The target is a DUF3617 domain-containing protein from a Betaproteobacteria bacterium.

Target sequence: MRKWMLVATAVWPLLAQAAQIEPGSWEFTVDMKAEGLGAFQPKPGPIVNTRCITPEQASNPAKVMSEAGARGECQFSNERDTGSEFSFDVRCKGRVPMEGSGKMRYSATTMDGDISLDGDAQGMRFTTRSHVSAKRLGPCTS

Starting nanobody, numbered sequentially: QVQLQESGGGLVQPGGSLRLSCAASGTNISDSLMGWYRQAPGKERELVASIFLGGFTWYAESVEGRFTISRDNVKNTLYLQMNSLKPEDTAMYYCRDIFSGSWGQGTQVTVSS

The two are predicted to dock like this:
Amino acid sequence: MRKWMLVATAVWPLLAQAAQIEPGSWEFTVDMKAEGLGAFQPKPGPIVNTRCITPEQASNPAKVMSEAGARGECQFSNERDTGSEFSFDVRCKGRVPMEGSGKMRYSATTMDGDISLDGDAQGMRFTTRSHVSAKRLGPCTS
Amino acid sequence: QVQLQESGGGLVQPGGSLRLSCAASGTNISDSLMGWYRQAPGKERELVASIFLGGFTWYAESVEGRFTISRDNVKNTLYLQMNSLKPEDTAMYYCRDIFSGSWGQGTQVTVSS
């Protein structure tokens, strides 16, 4: 009874589904262009950030990738994940409502894709297009 | 309603530095296009720096490389670090939430030899 605990069968499904990206320290590069802001247009150019991705976050790589280009009170829909490519629609509420879509390719240690958002700031309509690339650098530093 | 309060202005010698602060309430500055404007005596108010969603920045040519705009989302405060100040930078400096159109009251910066 205790001698035969059927250990072999329980391990495979968990390992196959545990994570599609590795947790750790990730460098995100976001290159954004905006249209419709007139004289306030930000200059194009990448912003580079390093984030610690926890095991919990890594178990949902679609959410990690989608949050790279989106803000706060956003809801995602029509999510499709092939295991290497993720696409979604997004709608963000708040003072600056935004909506759009994104598509990203990913592996255990890399992400690469594009997100487009349309925004409306009290009648000032604008569009952003962001190219997001990311790579895992190693363990999170403490 | 949006309220913006600037501080950190003052009198400084050419080549000196100042850091302006803009405390915001009634808005979340991380969700907006925030800007610093200045108005020199006898001149029109001009945008000198802005910071957009995601932290993307813009600078006027006259201040590029010398001024740095930043924000603290926890304190909901916008900053302007001004280095290598010149007499031409003498102005009243205003914080603005560009999306809402709200202005602060301004803080005076005087660069005098």

Every structure and every change in binding described here is a computed prediction, not a measurement.

## Variant 1: F56L

Problem: In the binder's CDR2, F56 rests against target V30, M32 and I47. What does F56L do?

Solution: Predicted affinity falls, and the starting design remains the incumbent. L56 cannot be placed reliably, but leucine may be too small to cover this hydrophobic patch.

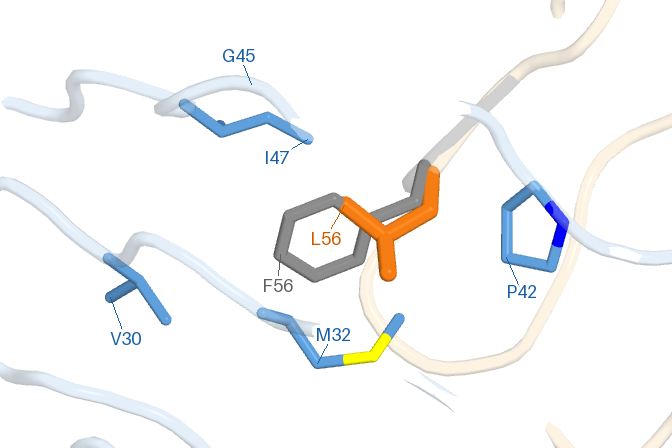
F56L laid onto the earlier pose near target V30, M32 and I47, with the old side chain gray, the new one orange and target residues blue. Each close-up shows one of several predicted models, with close polar atoms joined by dashes; some don't hold up in repeat predictions, and the text doesn't count them.

## Variant 2: G55V and W58H

Problem: Binder G55 grazes target I47, while W58 brushes the target loop at Q41, P42 and K43. How do G55V and W58H fare together?

Solution: Predicted binding is about the same, so neither is kept. V55 meets target M32, while H58 lies against target F40 and Q41 and hydrogen-bonds to the backbone of A39 and Q41. Binder F52, however, loses target M32, P42 and T128, so gains and losses may cancel.

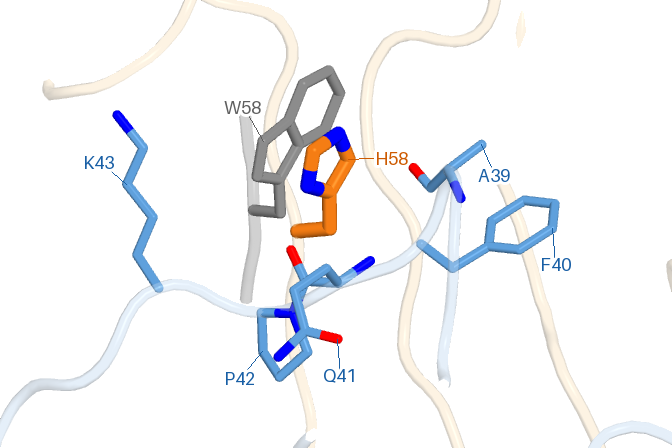
W58H beside the target loop from A39 to K43.

## Variant 3: S30D and W58H

Problem: S30 in the binder's CDR1 only skims target R71, and W58 still brushes its loop. What follows from S30D with W58H?

Solution: Predicted affinity rises, and this variant becomes the incumbent. D30 forms a salt bridge and a backbone hydrogen bond with target R71, and H58 hydrogen-bonds to the backbone of target Q41. Both turn glancing contacts into polar pairings, and either could account for the gain.

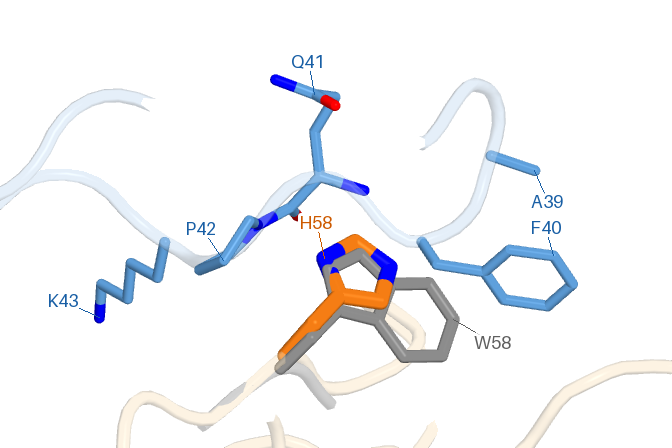
W58H with target F40, Q41, P42 and K43.

## Variant 4: F56L

Problem: In the new incumbent, binder F56 contacts target V30, M32, P42 and I47. How does F56L behave here?

Solution: It scores below the incumbent and is dropped. L56 keeps target M32 and P42 but loses V30 and I47, suggesting that it takes the larger ring to reach those strand residues.

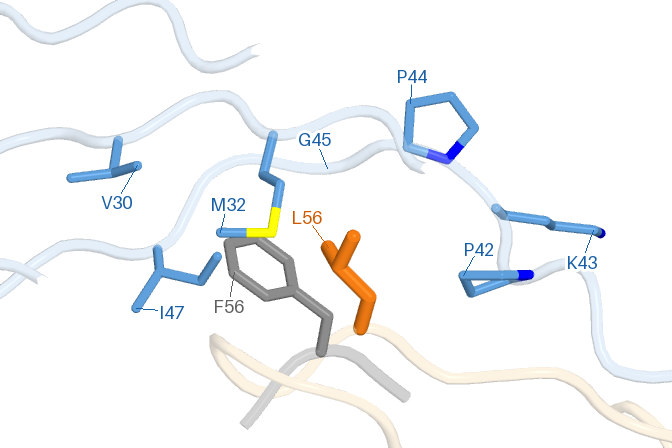
F56L with target V30, M32, P42 and I47.

## Variant 5: I98V

Problem: I98 in the binder's CDR3 sits against target F40. What happens when I98V shortens it by one carbon?

Solution: The variant is predicted to bind better, and V98 is carried forward. Valine retains the contact with target F40, and binder L47 gains one with target A39. The smaller side chain may let this target loop settle closer.

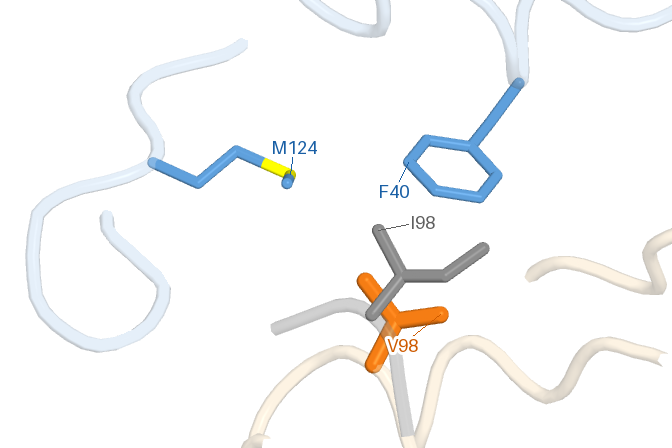
I98V with target F40 and M124.

## Variant 6: D30Y and S100A

Problem: Binder D30 forms a salt bridge with target R71, and S100 in CDR3 lightly touches target R95 and Q122. What do D30Y and S100A do?

Solution: Predicted binding is much weaker, and the incumbent stays. Y30 lies against target R71 without the salt bridge, while A100 touches as little as serine does. Binder F52 also loses target P42, and H58 loses target F40. The missing charge is a plausible cause, though the replacements are not tested separately.

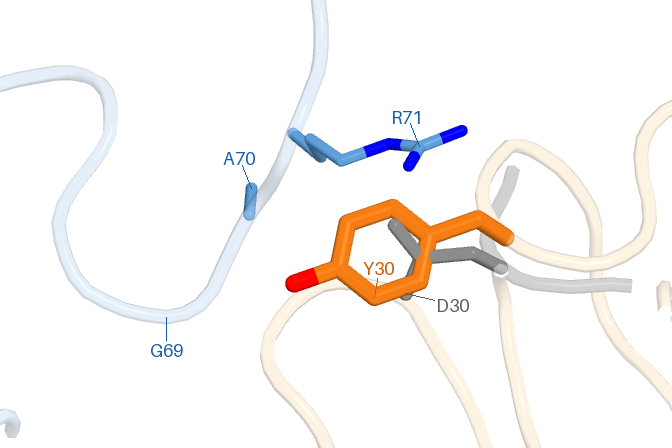
D30Y with target G69, A70 and R71.

## Variant 7: F99R

Problem: F99 in the binder's CDR3 nestles against target V96 and A121. What is the effect of F99R?

Solution: Predicted affinity falls sharply, so F99 stays. No reliable pose shows what R99 contacts, but a positive charge probably suits this nonpolar patch poorly, especially with target R95 nearby.

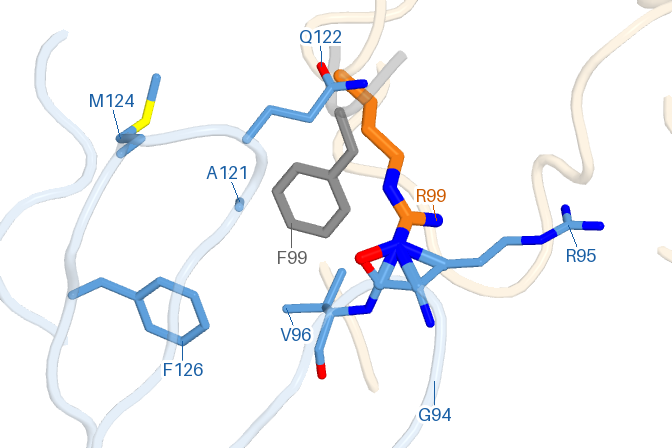
F99R with target R95, V96, A121 and M124.

## Variant 8: F99Y

Problem: F99Y adds a hydroxyl to the binder ring that meets target V96 and A121. How does it compare?

Solution: It is predicted to bind worse and is set aside. Y99 touches the same two residues, so the contacts do not explain the drop. Partly burying the hydroxyl might carry a cost.

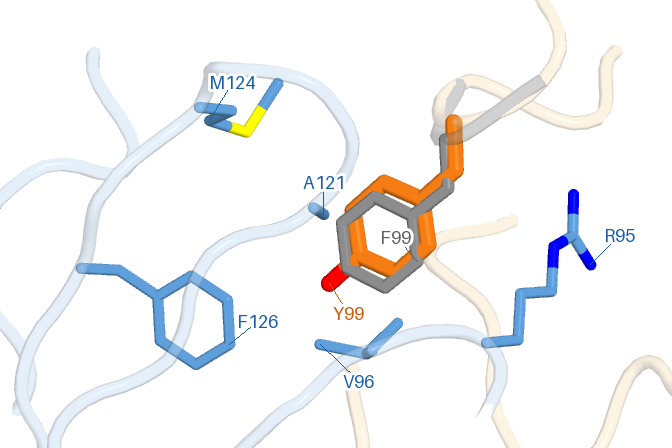
F99Y with target V96, A121, M124 and F126.

## Variant 9: G55F

Problem: G55 in the binder's CDR2 has only marginal contact with target I47. What does G55F bring?

Solution: It is predicted to destabilize the complex greatly, and G55 remains. F55 merely grazes target A70. Binder D30 loses its salt bridge to target R71, and binder L47 and F52 lose target A39 and P42, respectively. The ring seems to shift the binder without finding a pocket of its own.

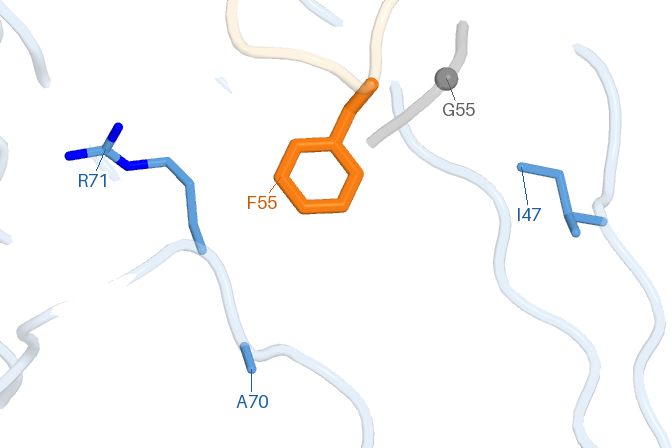
G55F with target I47, A70 and R71.

## Variant 10: S100G

Problem: Binder S100 makes faint contact with target R95 and Q122. What happens when S100G removes its side chain?

Solution: Predicted binding is stronger, making this the incumbent. G100 itself only skims target R95. In CDR1, however, D30 gains packing and a backbone hydrogen bond with target R71, and D31 now rests against target R95. Glycine's small size or flexibility may let the neighbouring loop seat better.

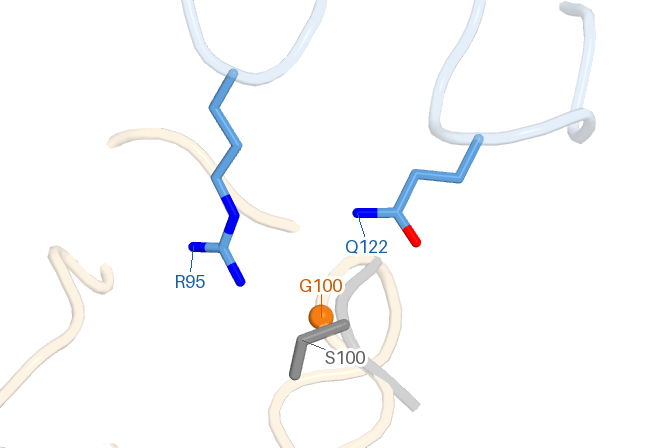
S100G with target R95 and Q122.

## Variant 11: G100P

Problem: Binder G100 is just within reach of target R95. How does G100P fare?

Solution: It scores far below the incumbent, which keeps G100. P100 brushes target R95 and Q122. Although binder L53 and F99 gain contacts, D30 loses its backbone hydrogen bond to target R71, D31 its packing against target R95, and F52 its contact with target T128. Proline's constrained backbone may force a less favorable fit.

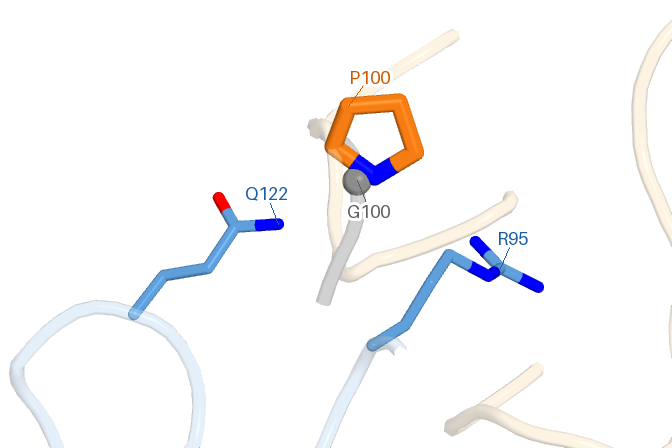
G100P with target R95 and Q122.

## Variant 12: L33I

Problem: L33 in the binder's CDR1 leans on target F40. What comes of L33I, which moves the side chain's branch point?

Solution: Predicted affinity falls steeply, and L33 is retained. I33 still meets target F40, but binder D30 and D31 lose their packing against target R71, and D30 its backbone hydrogen bond. Branching next to the backbone may reshape CDR1, even with size and hydrophobicity essentially unchanged.

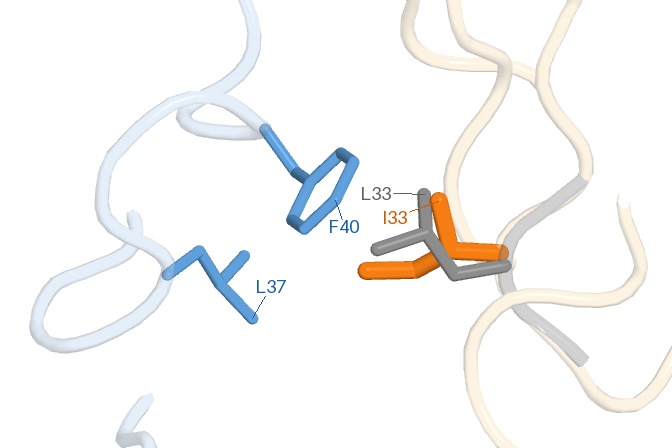
L33I with target L37 and F40.

## Variant 13: F52L and F56L

Problem: In the binder's CDR2, F52 contacts target M32, L37, P42, F126 and T128, while F56 covers target V30, M32, P42 and I47. What do F52L and F56L do together?

Solution: The variant is predicted to bind far worse and is discarded. Neither leucine has a dependable placement. Since F56L is already unfavorable alone, the share due to F52L is uncertain, but shrinking both probably leaves the hydrophobic surface underfilled.

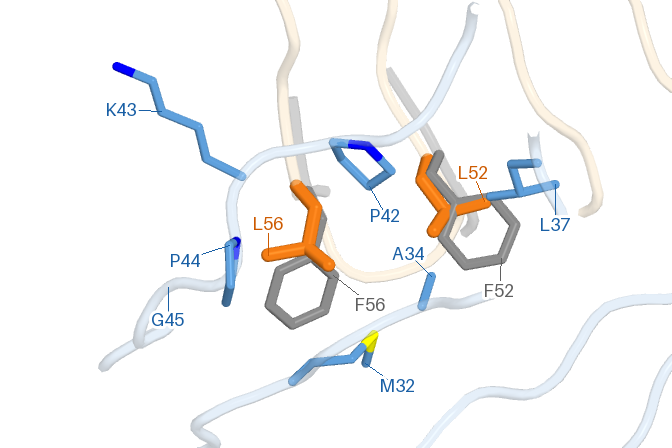
F52L and F56L with target M32, A34, L37 and P42.

## Variant 14: G55N and G100R

Problem: Binder G55 and G100 lightly touch target I47 and R95, respectively. What results from G55N with G100R?

Solution: The pair is predicted to destabilize the complex severely, so both glycines stay. The pose is too uncertain to assign contacts. R100 might repel target R95, or either side chain might crowd its loop.

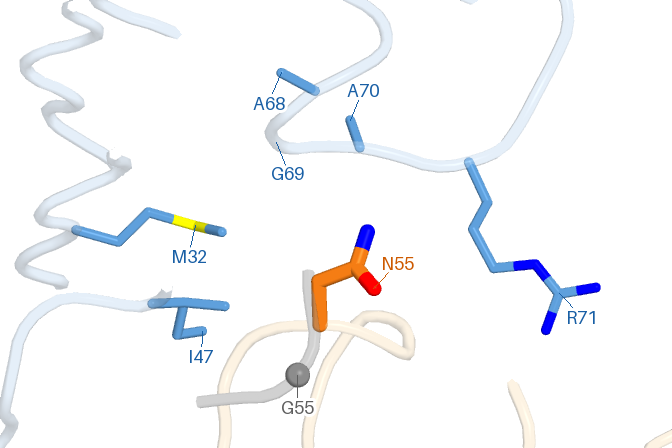
G55N with target M32, I47, A70 and R71.

## Variant 15: F52Y

Problem: Binder F52 sits among target M32, L37, P42, F126 and T128. How does the site respond to F52Y?

Solution: Predicted binding is far weaker, and the incumbent stands. Y52 keeps only target L37, while binder D30 loses its backbone hydrogen bond to target R71 and D31 its packing against target R95. This largely nonpolar site appears to have no room for the hydroxyl.

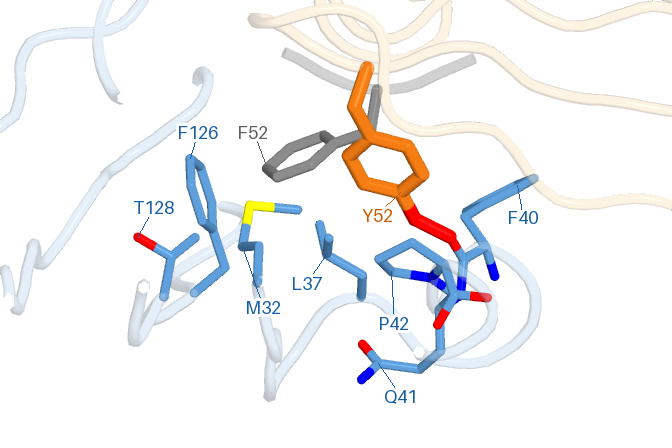
F52Y with target M32, L37, P42, F126 and T128.

## What the target wants

The best design is variant 10, which carries S30D, W58H, I98V and S100G. It is predicted to bind far better than the start, and its interface is modelled with moderate confidence.

Final sequence: QVQLQESGGGLVQPGGSLRLSCAASGTNIDDSLMGWYRQAPGKERELVASIFLGGFTHYAESVEGRFTISRDNVKNTLYLQMNSLKPEDTAMYYCRDVFGGSWGQGTQVTVSS

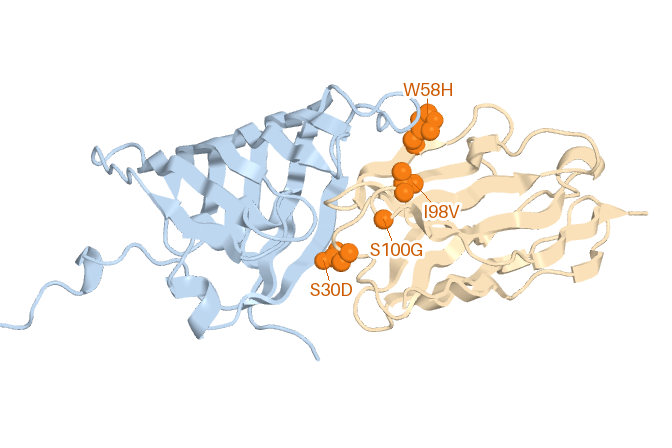
The final complex, with the target pale blue, the binder pale orange and the side chains that differ from the start as orange spheres.

The predictions favor a hydrophobic core of three binder phenylalanines. F52 sits among target M32, L37, P42, F126 and T128, F56 reaches to target V30 and I47, and F99 covers target V96, A121 and M124. Binder L33, L47 and V98 gather around target F40, where shape matters: leucine at 33 and valine at 98 are each preferred to isoleucine.

Around this core, the favored design sets acidic side chains against the target's basic ones. Binder D30 pairs with target R71, D31 and D97 with target R95, and E64 with target K43, while binder H58 hydrogen-bonds to the backbone of target A39 and Q41. D30 and H58 arrive together, and the other three acids are never varied, so their individual worth is inferred.

The predictions also favor glycine at binder position 100 and give no reason to replace it at 55. They argue against leucine at 56, tyrosine at 52 or 99, arginine at 99, a bulky ring at 55 and proline at 100.